# Mutating a minibinder against a DUF3795 domain-containing protein

Target sequence: MMSGDRDIFEPTLTRCGYRCDLCLAYRRNVEIHPFNQQLLSDGWYQYFGFRIEPEKIICDGCMANGPILIDRTCPVRPCVIARGIENCSACANFACEKLQERIVEYDEVYTRIGGKIPDDDYLNFIQPYENRRRLEHYLKTGEVIR

Starting binder, 70 residues: GRRRKRRYSREYLEFMKRYMRRRMRQIRDEEEFLDFLSRTLEMMKQFDDEDYEEVREVSEELLREFRRRQ

The target site combines a nonpolar patch (Pro34, Phe35, Leu39), polar neighbours (His33, Asn36, Gln38) and acidic residues (Asp42, Asp120, Asp121). The binder meets it with two helices and their flanking loops.

All structures and outcomes here are computed predictions, not measurements. Each variant is compared with the parent sequence, the best design so far. Residues belong to the binder unless marked as the target's.

## Phenylalanine 36 to asparagine, phenylalanine 47 to leucine

What is the predicted consequence for binding? It is reduced.

Phe36, in helix 2, lies against target Phe35 and Gln38, while Phe47, in the following loop, covers target Pro34. Asn36 only grazes the target and Leu47 makes no lasting contact, suggesting lost nonpolar coverage.

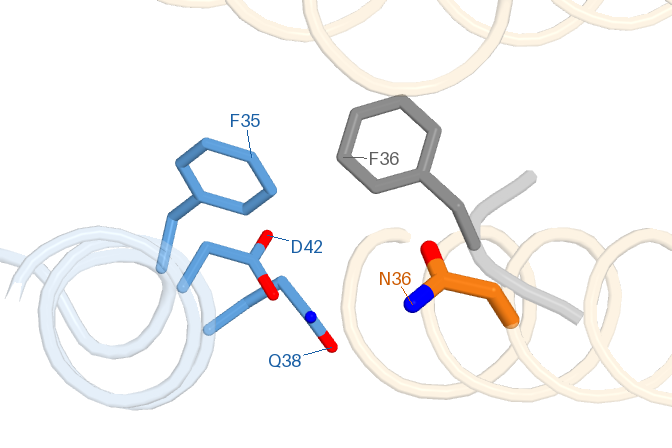
Phenylalanine 36 to asparagine near target Phe35, Gln38 and Asp42, with the old side chain gray, the new one orange and target residues blue. These views use one predicted model apiece and draw its polar contacts as dashes; the text follows the consensus of the predictions, so the two can differ.

## Phenylalanine 15 to leucine, arginine 18 to valine

Is this variant predicted to bind more tightly or loosely? Far more loosely.

In the parent's first helix, Phe15 touches target Met2 and Leu39, and Arg18 forms a salt bridge with target Asp120. Valine cannot pair charges, but the variant has no reliable modelled placement, so the cause is uncertain.

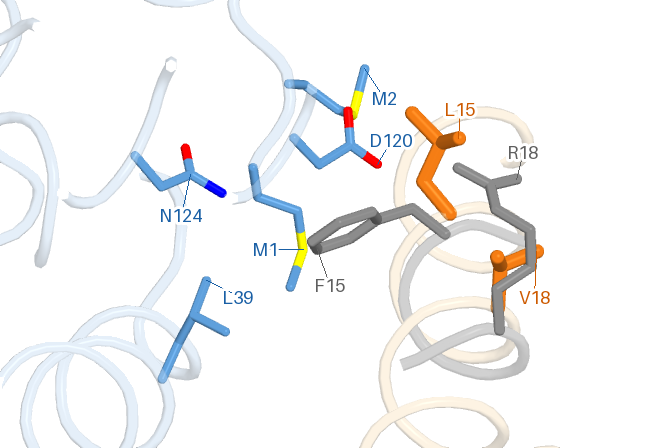
Phenylalanine 15 to leucine and arginine 18 to valine near target Met2, Leu39 and Asp120.

## Phenylalanine 15 to tyrosine, arginine 23 to leucine, phenylalanine 47 to methionine

Is predicted affinity enhanced? No, it is greatly diminished.

No dependable complex emerges. The mutations add a hydroxyl at a nonpolar contact, remove the helix 1 salt bridge from Arg23 to target Asp42, and take the ring off target Pro34. Any could contribute.

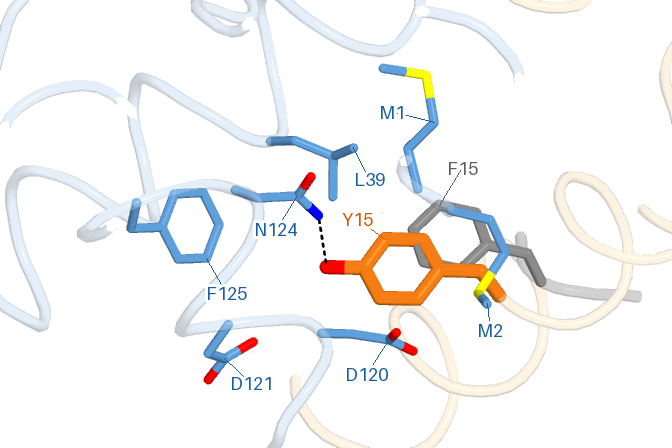
Phenylalanine 15 to tyrosine near target Met1, Met2, Leu39 and Asp120.

## Arginine 23 to glycine, phenylalanine 36 to methionine

What happens to predicted affinity? It falls sharply.

The binder's position becomes uncertain. Glycine offers target Asp42 no side chain and tends to loosen helices, while methionine lacks the flat ring that meets target Phe35.

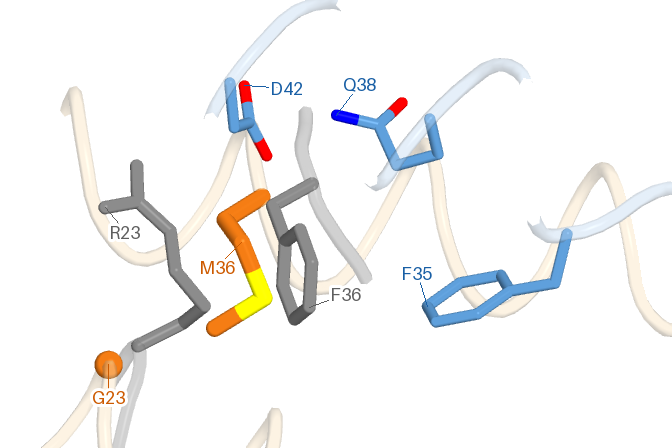
Phenylalanine 36 to methionine and arginine 23 to glycine near target Phe35, Gln38 and Asp42.

## Phenylalanine 15 to methionine, glutamine 26 to arginine

Does the target gain a stronger predicted partner? Yes, a much stronger one.

Met15 keeps target Leu39 and exchanges target Met2 for Met1 and Asp120. Tyr12, also in helix 1, gains hydrogen bonds to target Asn36, and Tyr19 reaches target Phe125. Position 26, further along that helix, just brushes target Gln46 before and after. Flexible methionine may let the helix settle better, though neither mutation is tested alone. Both enter the parent sequence.

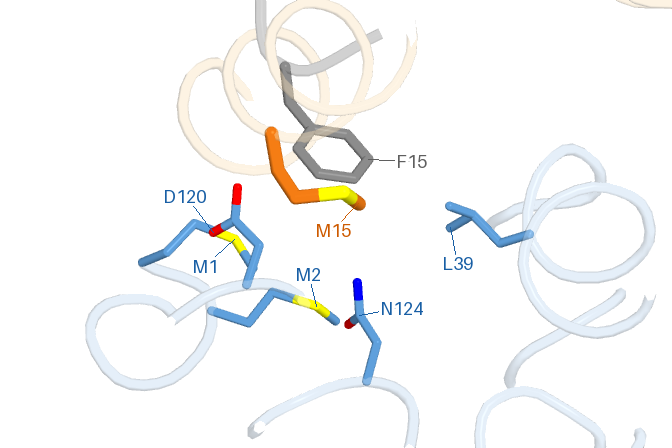
Phenylalanine 15 to methionine near target Met1, Met2, Leu39 and Asp120.

## Lysine 5 to arginine, arginine 23 to glutamine

Which way does predicted binding move? Downward.

Position 5, in the opening loop, has no steady contact either way. Arg23 pairs with target Asp42, albeit near the like-charged target Arg51, whereas Gln23 loses touch. The forfeited salt bridge is a plausible cost, and Thr40 in helix 2 also loses its hydrogen bond to target Gln38.

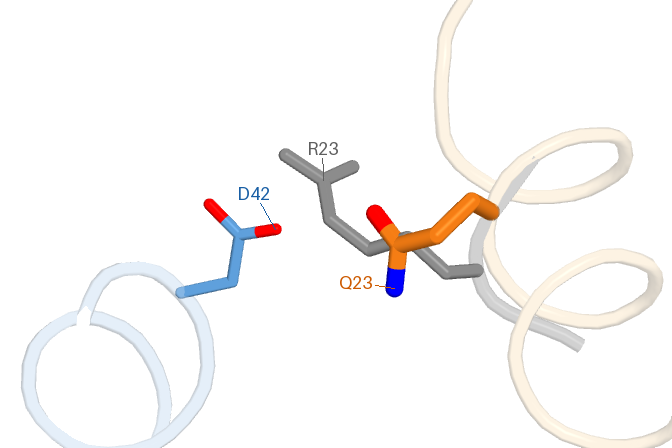
Arginine 23 to glutamine near target Asp42.

## Tyrosine 8 to threonine, tyrosine 12 to arginine

How is binding expected to change? It is greatly reduced.

Both tyrosines rest on target His33. Tyr8, in the opening loop, also hydrogen-bonds to the backbone of target Phe35, and Tyr12 to target Asn36. Without these rings and their hydroxyls, no convincing complex forms in the model.

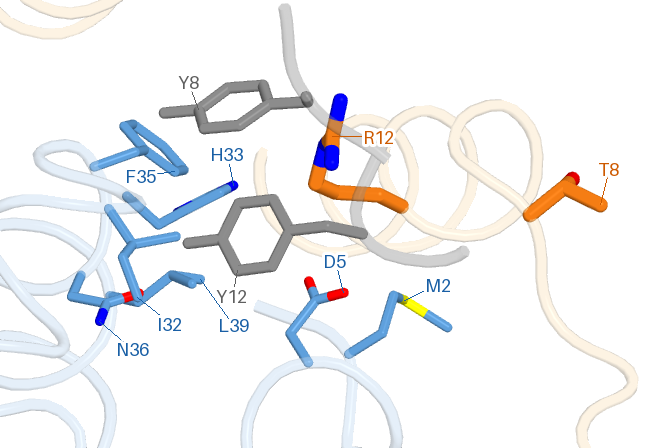
Tyrosine 12 to arginine and tyrosine 8 to threonine near target His33, Phe35 and Asn36.

## Glutamate 11 to glutamine, phenylalanine 36 to proline, glutamine 46 to asparagine

Is the modelled interaction tighter or looser? Much looser.

Gln11 removes a helix 1 charge close to target Asp5, and Asn46 gives up a marginal helix 2 contact with target Pro34. Pro36 touches target Gln38 instead of Phe35. Losing the ring and putting proline in a helix probably outweigh any relief of repulsion.

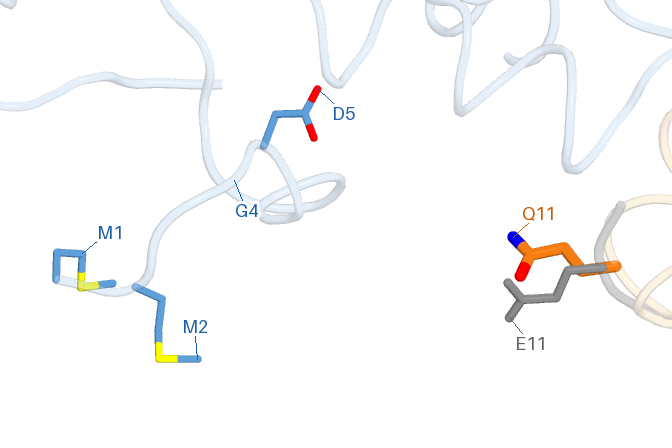
Glutamate 11 to glutamine near target Met1, Met2 and Asp5.

## Phenylalanine 36 to alanine, threonine 40 to leucine

Does computed affinity improve? No, it drops steeply.

Ala36 no longer reaches target Phe35. Leu40 still does, but cannot hydrogen-bond to target Gln38 as Thr40 does. Met43 and Phe47 both leave target Pro34, suggesting that helix 2 sits less well.

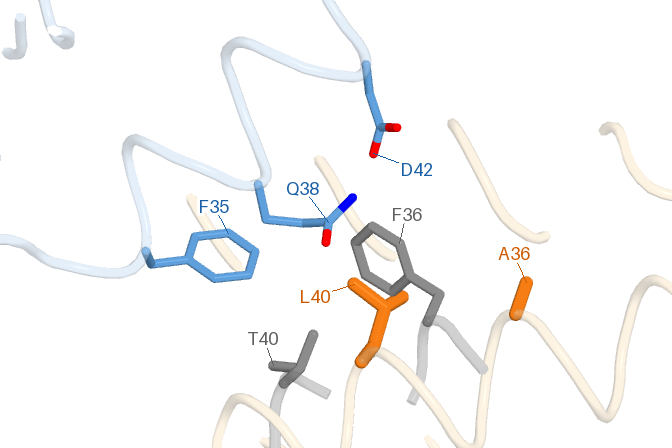
Threonine 40 to leucine and phenylalanine 36 to alanine near target Phe35 and Gln38.

## Lysine 5 to arginine, arginine 23 to glutamine, threonine 40 to valine

What becomes of predicted affinity? It falls a long way.

Arg5 again makes no steady contact, and Gln23 leaves target Asp42. That pair alone costs less, which implicates Val40. Valine keeps threonine's contact with target Phe35 but lacks its hydroxyl. Since the pair alone already loses the hydrogen bond to target Gln38, that bond does not explain the extra cost.

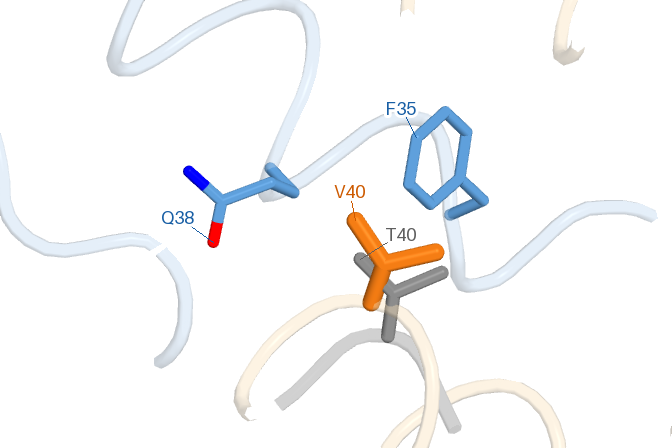
Threonine 40 to valine near target Phe35 and Gln38.

## Phenylalanine 36 to leucine, threonine 40 to arginine

Would this variant be a stronger partner? No, it is predicted to be far weaker.

Both original residues touch target Phe35, and the variant cannot be placed with confidence. A long, charged arginine may fit poorly where compact threonine sits, and leucine offers less surface than phenylalanine.

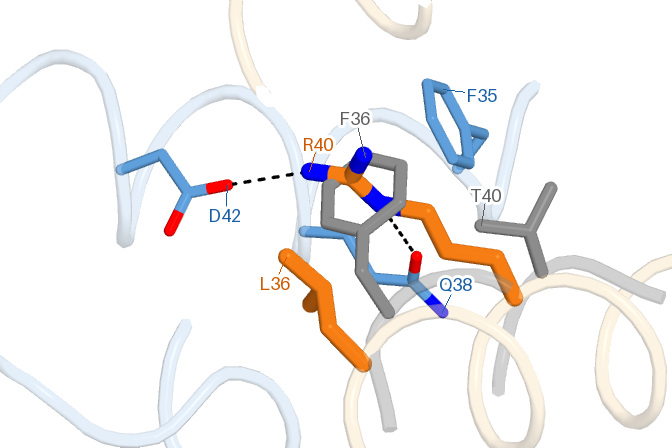
Threonine 40 to arginine and phenylalanine 36 to leucine near target Phe35 and Gln38.

## Arginine 6 to lysine, tyrosine 12 to phenylalanine, arginine 22 to methionine

In which direction is predicted binding pushed? Sharply downward.

In the parent, loop residue Arg6 hydrogen-bonds to the backbone of target Glu31, Tyr12 bonds to target Asn36, and Arg22 in helix 1 pairs with target Asp121. Altering these polar groups together leaves no trustworthy arrangement, and their separate costs are unknown.

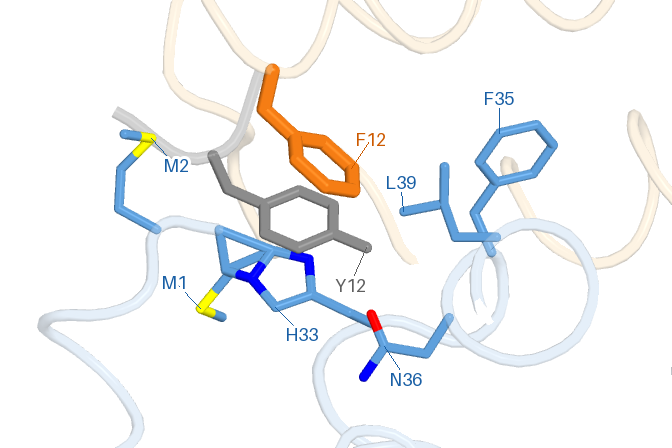
Tyrosine 12 to phenylalanine near target His33, Phe35 and Asn36.

## Tyrosine 19 to histidine, arginine 23 to glutamine

What is the expected effect on binding? It is enhanced.

His19 keeps tyrosine's contacts with target Phe35 and Leu39, gives up target Phe125 and hydrogen-bonds to target Asp42. Gln23 now rests against that aspartate, and Arg22 adds a salt bridge to target Asp120. Glutamine 23 appears in poorer variants alongside Tyr19, so histidine may compensate for the lost arginine by engaging target Asp42 itself. Both mutations join the parent sequence.

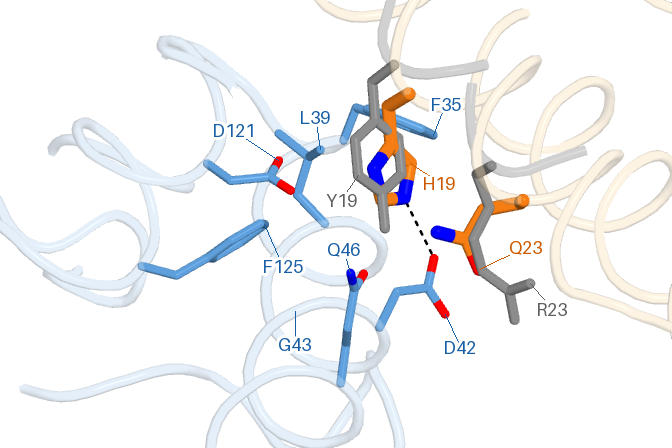
Tyrosine 19 to histidine and arginine 23 to glutamine near target Phe35, Leu39, Asp42 and Phe125.

## Tyrosine 8 to arginine, methionine 16 to proline

Is predicted binding tighter or looser? Far looser.

Arg8 loses tyrosine's contacts with target His33, Pro34 and Phe35. Pro16 still touches target Phe35, as methionine does, but the binder shifts and Arg6 releases target Glu31. Proline may distort helix 1.

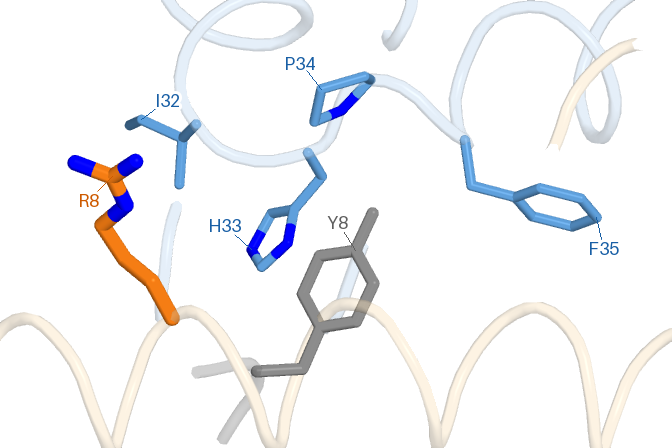
Tyrosine 8 to arginine near target His33, Pro34 and Phe35.

## Histidine 19 to isoleucine, phenylalanine 36 to glutamine

Is modelled affinity higher? No, much lower.

Isoleucine cannot supply histidine's hydrogen bond to target Asp42, and glutamine removes the ring lying against target Gln38. With no secure placement for the variant, both explanations remain tentative.

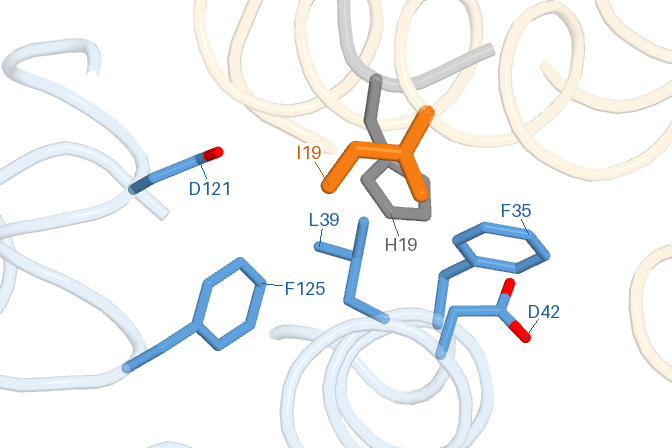
Histidine 19 to isoleucine near target Phe35, Leu39 and Asp42.

## Arginine 3 to glutamate, tyrosine 8 to leucine, methionine 24 to glutamate

What does predicted affinity do? It rises.

Positions 3, in the opening loop, and 24, in helix 1, make no steady target contact before or after. Leu8 only skims target His33, losing tyrosine's hydrogen bond, while Phe36 regains target Phe35. These contacts do not explain the gain, though the glutamates might help by tempering the binder's positive charge. All three mutations pass into the parent sequence.

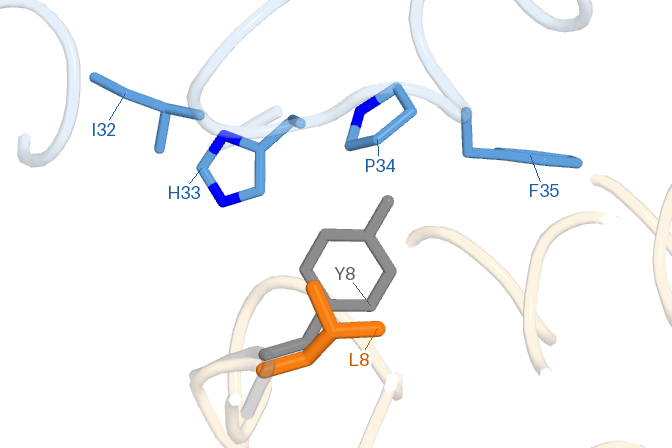
Tyrosine 8 to leucine near target His33, Pro34 and Phe35.

## Tyrosine 12 to histidine, glutamine 23 to asparagine

Is a stronger partner predicted? No, a much weaker one.

Tyr12 touches target Met1, His33 and Phe35 while bonding to target Asn36, and Gln23 meets target Asp42. Both replacements are shorter and may fall short of these partners, but the modelled complex is too uncertain to tell.

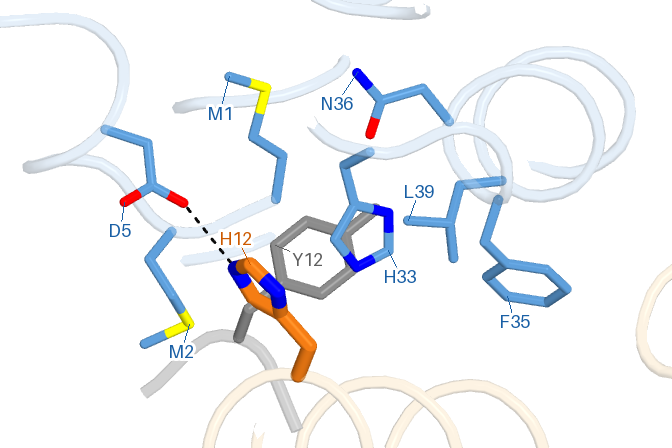
Tyrosine 12 to histidine near target Met1, His33, Phe35 and Asn36.

## Leucine 8 to isoleucine, tyrosine 12 to arginine, arginine 22 to proline

Where does computed binding go? Steeply down.

No clear binding arrangement remains. Position 8 has little contact to lose, so likelier causes are the missing Tyr12 ring and Pro22, which may disrupt helix 1 and cannot pair with target Asp120 and Asp121.

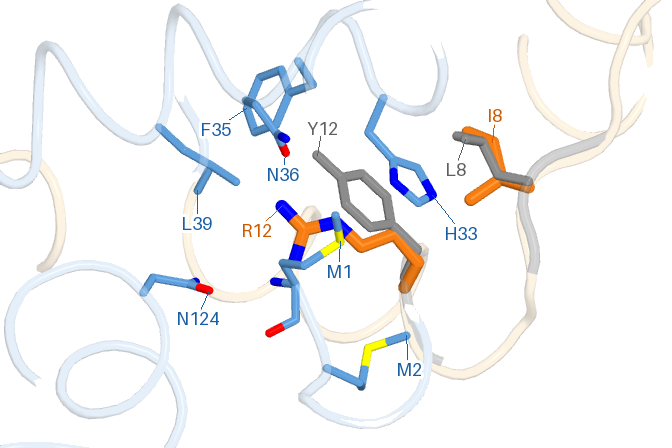
Tyrosine 12 to arginine and leucine 8 to isoleucine, laid onto the parent's pose, near target His33, Phe35 and Asn36.

## Glutamine 23 to arginine, arginine 26 to methionine, phenylalanine 47 to tyrosine

What is the predicted result for binding? It is reduced.

Arg23 restores the salt bridge to target Asp42 but brings positive charge near target Arg51. Met26 removes a similar repulsion and touches target Gln46. Tyr47 only grazes target Pro34, and Phe36 leaves target Phe35. Poorer nonpolar packing may outweigh the new contacts.

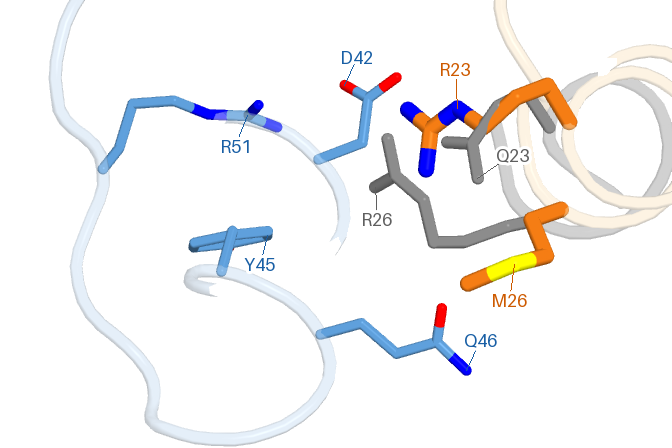
Glutamine 23 to arginine and arginine 26 to methionine near target Asp42, Gln46 and Arg51.

## What this target wants from a binder

The best design carries Glu3, Leu8, Met15, His19, Gln23, Glu24 and Arg26. It has a confidently modelled interface and is predicted to bind far better than the starting binder.

Final sequence: GRERKRRLSREYLEMMKRHMRRQERRIRDEEEFLDFLSRTLEMMKQFDDEDYEEVREVSEELLREFRRRQ

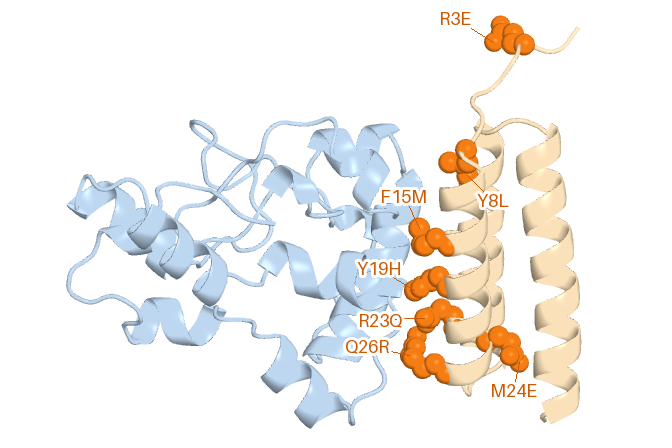
The final complex, with the target pale blue, the binder pale orange and side chains that differ from the start as orange spheres.

The predictions favor nonpolar coverage of target Pro34, Phe35 and Leu39, supplied by Met15, Met16, Phe36, Met43 and Phe47, with a small, polar threonine at 40. They favor Tyr12, whose ring packs against the target while it hydrogen-bonds to target Asn36. On the acidic side, they favor His19 with Gln23 at target Asp42, and Arg18 and Arg22 facing target Asp120 and Asp121.

They disfavor helical prolines or glycine and replacement of Tyr12, Phe36, Thr40 or Phe47. Every variant with such a change fares worse, although each carries other mutations too, so the evidence applies more firmly to combinations than to single residues.